How does an antibody grip a helical surface where aromatic rings lie among charges of both signs? It has to cover the rings without leaving the charged groups short of water or partners. That is the problem posed by this site on HxsD, a His-Xaa-Ser system protein from Chryseobacterium.

Target: MREIKFIDTTLAFSLDKSLYNESVIYKCFYWYLGDYSFDLLDNVNHFRITLKSKAARPFDEEELIFRIKNDLADYKLRAIINHETQNIRELIIAKALSNYEEETIMSSIVSDPVGFDPNAIH

Starting antibody Fv: VH: EVKLVESGGGLVQPGGSRKLSCAASGFTFSDYNMAWVRQAPGKGPEWVAFIFMGSNVAYYADTVTGRFTISRENAKNTLYLEMSSLRSEDTAMYYCARVKHGSGGTAYTDYWGQGTSVTVSS VL: DVVMTQTPLSLPVSLGDQASISCRSSQSLVNRYGNNLLHWYLQKPGQSPKLLIYKASDRASGVPDRFSGSGSGTDFTLKISRVEAEDLGVYFCSQQLYIESTFGGGTKLEIK

Modelled complex:
Amino acid sequence: MREIKFIDTTLAFSLDKSLYNESVIYKCFYWYLGDYSFDLLDNVNHFRITLKSKAARPFDEEELIFRIKNDLADYKLRAIINHETQNIRELIIAKALSNYEEETIMSSIVSDPVGFDPNAIH
Amino acid sequence: EVKLVESGGGLVQPGGSRKLSCAASGFTFSDYNMAWVRQAPGKGPEWVAFIFMGSNVAYYADTVTGRFTISRENAKNTLYLEMSSLRSEDTAMYYCARVKHGSGGTAYTDYWGQGTSVTVSS
Amino acid sequence: DVVMTQTPLSLPVSLGDQASISCRSSQSLVNRYGNNLLHWYLQKPGQSPKLLIYKASDRASGVPDRFSGSGSGTDFTLKISRVEAEDLGVYFCSQQLYIESTFGGGTKLEIK
């Protein structure tokens, strides 16, 4: 998170496109949408994120930044794991198709983490 | 008044294709996440696909991944579901659904359309 | 993966009776803010589902106060204090703790 600005009830910051894609960003901020207005501006080299509190009173800037950093890291890790296991699954399937009598095709290939909410993990 | 009107259903042969549309009115369509939910006769609803506001970032149920594509045209207030490689188990009433976000990380479907019927039969 | 189990599958009542419908989830539906992401829907004959209760206990707009939701974690209950003819139909519970929501199989509220 770079270029962090607070103005009234609005937090704005930039995310590097080499580190974050649109999918990770939307998945991360899905759970913020009830408490914040979310806006994503797709610039050439970065995404510009704006969160405006829907409550009239100010929020704790440091707590919000800390929570966002943790949630972004969590959703980025999930994206890396999903990509790594997808490549392994594709290799296993390709190998199985070339050898009819070997390898059990992994019918329970690691569940897609679709709908995974970090708030639900304990 | 929130209004969601689905169209494009009908009878289709196995392996066939369909494109469903949902016309939205009575709210700012681009501010809302949207979903498709289906209901087979005599059964509970089943979530099919989800699309984020302001983008074409999407999620799919495992039962339809690779066969269905959700999309939206915010300028036309329209949600779409492109369905291919249809199977008999895809036979259902298909509902356009709006997702509302509340405070404290809450989300729920607050409006359903009237539905459009898709029957996959030989 | 979150399995929603409703009981009973059918609930015959007389008009004016109290009705009670149970919903159980395979895992806790409490988020980090302490909110239960369990919702109730009513589907009247020939209609689409309509939101009745959200967050386990909050009534949707226009829902009469004879409807009340309770419970937390994995066990939830919908109560109707005095059943009216307009209350007949199929009731579904749903979790939206995940983007992939899941629904119960339904409870049909019908006249004895």

Nothing here is measured; the structures and all effects on binding are a model's predictions. H: and L: mark the binder's heavy and light chains, and target residues carry no prefix. Numbering is sequential along each chain.

Trial 1. L:Y98, in CDR-L3, rests against the target's G115 and F116. For binding, is L:Y98F one to keep or toss?

Result: Either; predicted binding is about the same, and the starting design stands. The phenylalanine lies against D117 instead, and the hydroxyl seems dispensable.

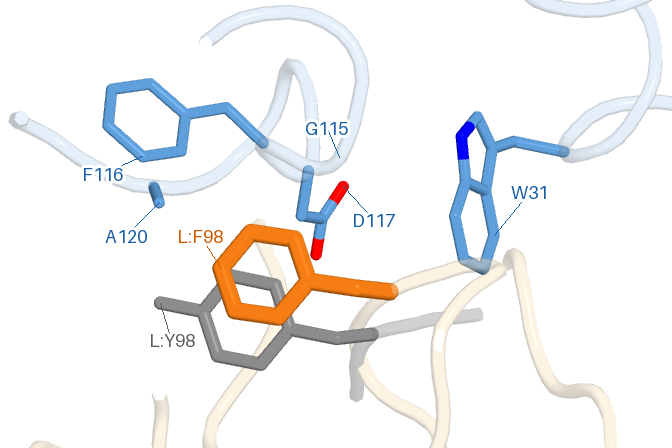
L:Y98F near target G115, F116 and D117, with the old side chain gray, the new one orange and target residues blue. These views use one predicted model apiece and draw its polar contacts as dashes; only those that persist from model to model count as bonds in the text.

Trial 2. H:G105, in CDR-H3, only grazes W31 and D35. Does H:G105F gain or lose affinity?

Result: Neither; predicted affinity is similar, so glycine stays. The new ring meets W31, Y32 and R67, while L:R32 loses its packing against R67. The gain and loss may cancel.

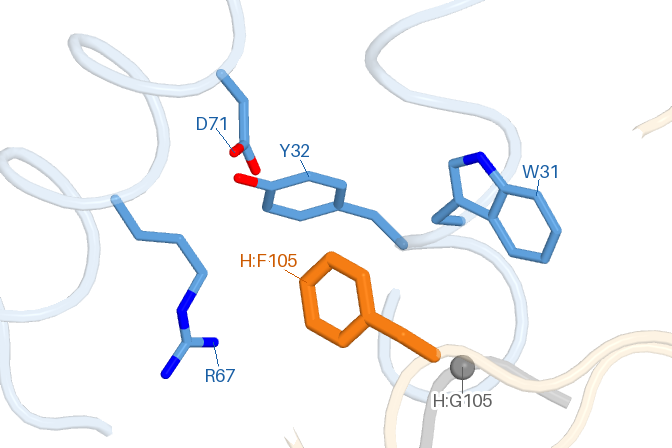
H:G105F with target W31, Y32, R67 and D71.

Trial 3. H:F52, in CDR-H2, nestles against Y26, K27 and Y30. Could H:F52T give a tighter hold?

Result: No, the predicted hold is far looser, and phenylalanine stays. The variant cannot be placed reliably on the target. A small, polar threonine probably cannot span the surface that the ring covers.

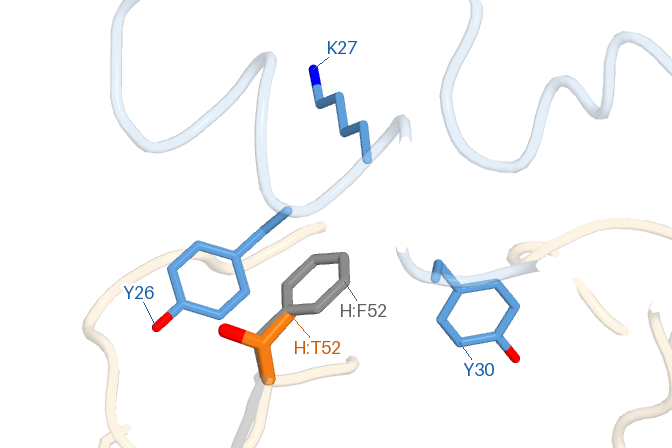
H:F52T laid onto the earlier pose, beside target Y26, K27 and Y30.

Trial 4. In CDR-H3, H:A107 touches Y30, while H:T109 has no lasting contact with the target. Would you expect H:A107P with H:T109Y to loosen the hold?

Result: No, the pair is predicted to tighten it, and both substitutions enter the best design so far. The binder shifts, with proline still against Y30 and the new tyrosine finding no steady target partner. Proline may stiffen the loop, or tyrosine may support it from within the antibody, but neither can be credited alone.

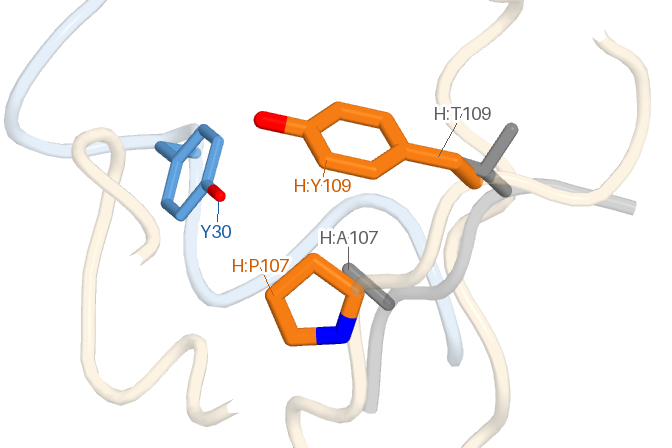
H:A107P and H:T109Y with target Y30.

Trial 5. H:S55, in CDR-H2, touches Y26, and H:H101, in CDR-H3, lies against Y30 and L33. With H:S55F and H:H101F, would you call the binder stronger or weaker?

Result: Much weaker, by prediction, and both are dropped. No dependable pose emerges. The phenyl rings may crowd the helix, or the histidine's polar character may be missed; either substitution could be responsible.

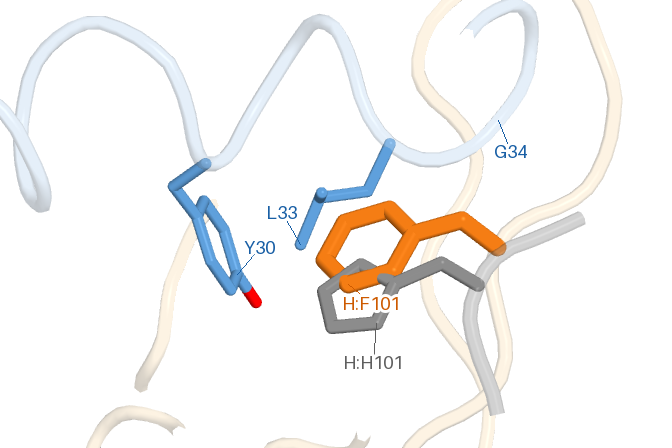
H:H101F with target Y30, L33 and G34.

Trial 6. In the best design so far, H:V57 of CDR-H2 touches S23, and L:Y98 touches G115. H:V57I with L:Y98W: keep or toss?

Result: Either; computed binding hardly moves, and neither is carried forward. In a shifted pose, isoleucine reaches E22, S23 and Y26, tryptophan reaches K27, Y30, W31 and P118, and H:Y59 gains a hydrogen bond to K27. Broader contact need not make a better design, perhaps because fitting larger side chains has its own cost.

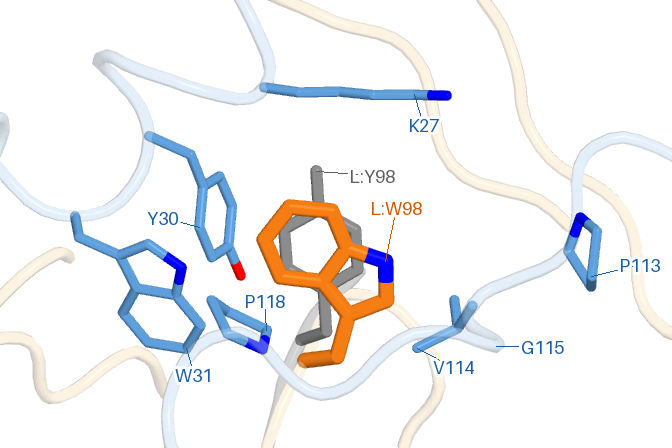
L:Y98W with target K27, Y30, W31, G115 and P118.

Trial 7. H:Y59, in CDR-H2, leans on K27 and D117. Can you tell whether H:Y59F gains or loses affinity?

Result: Neither; modelled affinity is comparable, and tyrosine is retained. The ring keeps K27 but leaves D117, the pose moves, and the H:G54 backbone loses a hydrogen bond to Y26. The hydroxyl appears to bring little net benefit.

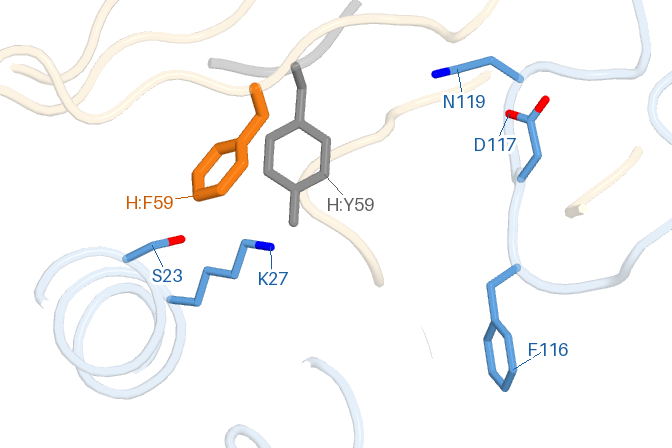
H:Y59F with target S23, K27 and D117.

Trial 8. H:F52 still sits against Y26, K27 and Y30. Could H:F52H tighten the hold?

Result: No, a looser hold is predicted, and the substitution is set aside. Histidine keeps both tyrosines but loses K27. Its smaller, more polar ring is probably a poorer cover for this patch.

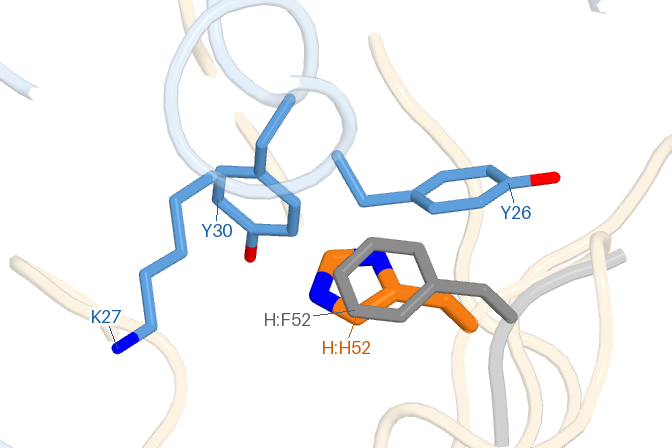
H:F52H with target Y26, K27 and Y30.

Trial 9. L:Y98 lies against G115. Would you expect L:Y98K, which trades the ring for a flexible, positively charged chain, to loosen the hold?

Result: No, it tightens the predicted hold and joins the best design so far. The pose shifts, and lysine merely brushes W31 and N119, so direct contacts do not explain the gain. Since the aromatic variants here fare alike, shedding the ring or adding charge may let the binder settle better.

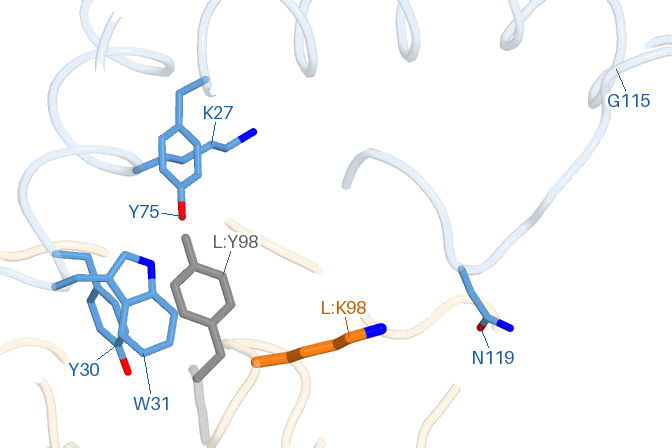
L:Y98K with target W31, G115 and N119.

Trial 10. L:S101, in CDR-L3, makes no consistent contact with the target. Would L:S101Q make a stronger or weaker binder?

Result: Neither; the prediction is comparable to before, and serine stays. Glutamine also finds no regular partner, which probably explains the indifference.

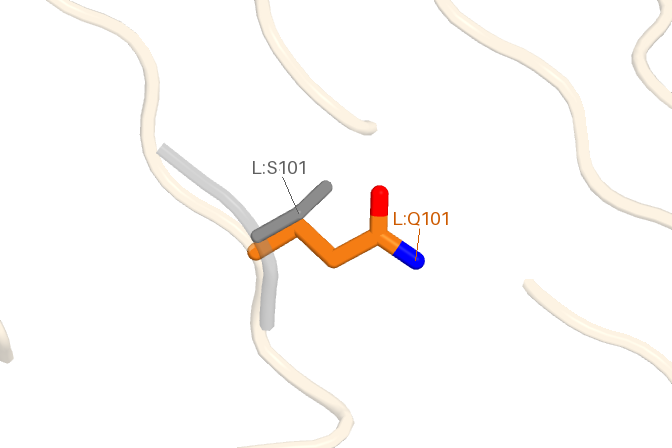
L:S101Q, with no target residue near enough to draw.

Trial 11. The ring of H:F52 continues to cover Y26, K27 and Y30. H:F52Y adds only a hydroxyl: keep or toss?

Result: Toss; predicted binding worsens. Tyrosine touches the same residues, but the binder moves and H:V57 loses E22. The hydroxyl may be hard to accommodate. Taken with threonine and histidine, this suggests that the position needs a nonpolar ring of phenylalanine's size.

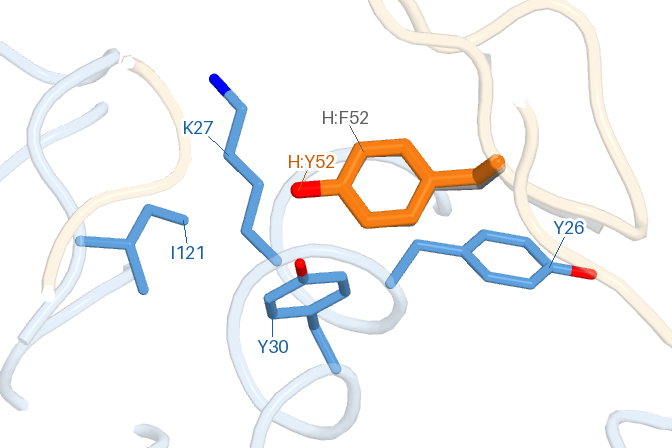
H:F52Y with target Y26, K27, Y30 and I121.

Trial 12. H:G104, in CDR-H3, hydrogen-bonds to D35 through its backbone. Does H:G104D gain or lose affinity?

Result: It loses a great deal of predicted affinity, so glycine remains. The aspartate holds no steady target contact, and in the altered pose H:V57 comes away from E22 and L:R32 stops packing against R67. Repulsion from D35 is a likely cause, though the loop may also need glycine's backbone freedom.

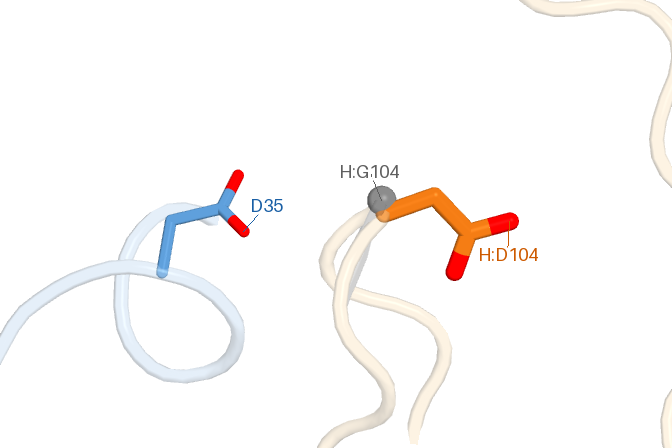
H:G104D with target D35.

Trial 13. H:Y59 now rests on K27 alone. Could H:Y59L give a tighter hold?

Result: Yes, a tighter hold is predicted, and leucine enters the best design so far. Its partner is still K27, so the contacts leave the gain unexplained. Given that phenylalanine makes little difference in an earlier design, a compact aliphatic group may fit the lysine's hydrocarbon stem better than either ring.

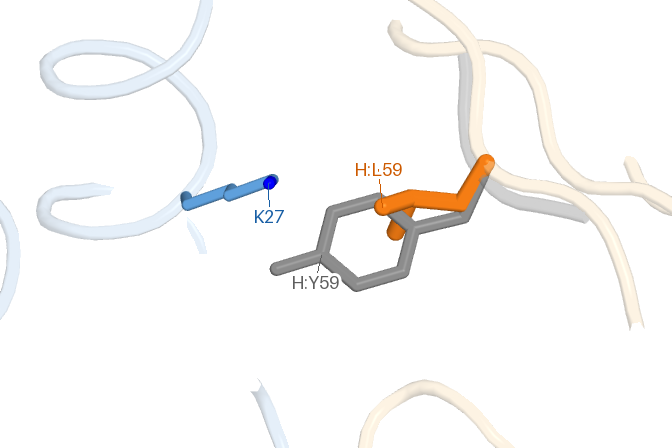
H:Y59L beside target K27, with the old binder laid onto the new pose.

Trial 14. H:T106, in CDR-H3, has no stable target contact, and L:L97, in CDR-L3, just skims W31. Would you expect H:T106S with L:L97I to loosen the hold?

Result: No, the computed hold is about unchanged, and neither is adopted. Serine remains unengaged and isoleucine still skims W31, although L:I99 now packs against that ring. These conservative substitutions seem too peripheral to matter much.

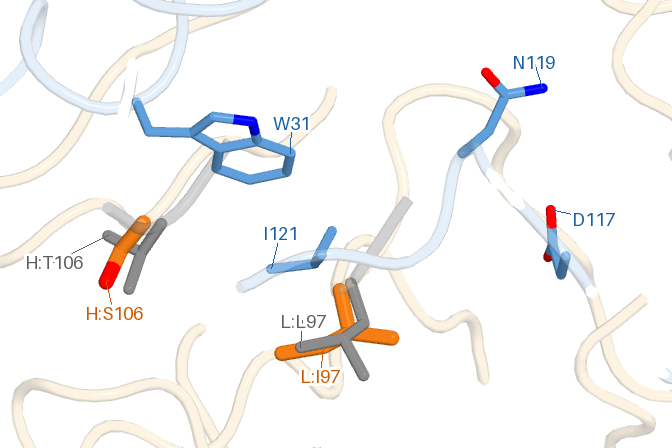
L:L97I and H:T106S with target W31, D117, N119 and I121.

The best design overall carries H:Y59L, H:A107P, H:T109Y and L:Y98K. It is predicted to bind far better than the start, and its interface is modelled with confidence.

Final design: VH: EVKLVESGGGLVQPGGSRKLSCAASGFTFSDYNMAWVRQAPGKGPEWVAFIFMGSNVALYADTVTGRFTISRENAKNTLYLEMSSLRSEDTAMYYCARVKHGSGGTPYYDYWGQGTSVTVSS VL: DVVMTQTPLSLPVSLGDQASISCRSSQSLVNRYGNNLLHWYLQKPGQSPKLLIYKASDRASGVPDRFSGSGSGTDFTLKISRVEAEDLGVYFCSQQLKIESTFGGGTKLEIK

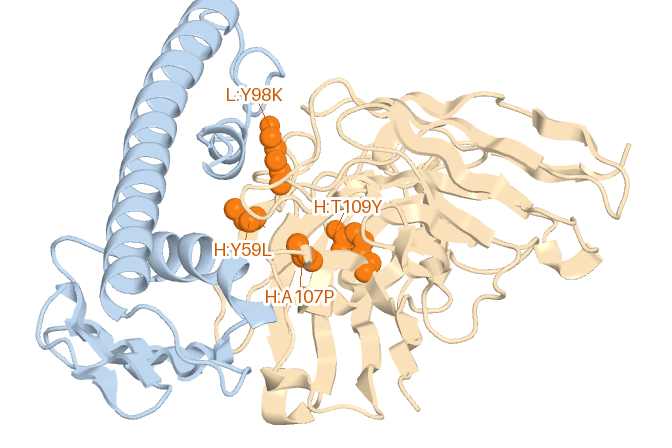
The final complex, with the target pale blue, the binder pale orange and side chains that differ from the start as orange spheres.

So what does this target want? The predictions favor a fitted, largely nonpolar cover over Y26, K27 and Y30. H:F52 spans them and outperforms every replacement tried, with H:V57 alongside and leucine preferred at H:59 against K27. H:N33, H:F50, H:H101, H:P107 and L:I99 also surround Y30. Polar links complete the interface: H:H101 to the Y30 backbone, the H:G104 backbone to D35, L:Y33 to R67, and a salt bridge from L:R32 to D71.

The predictions also favor lysine over a ring at L:98, and H:P107 with H:Y109 as a pair. They argue against smaller or more polar residues at H:52, an acid at H:104, and phenylalanines placed together at H:55 and H:101. Extra bulk that simply touches more of the target brings no predicted advantage.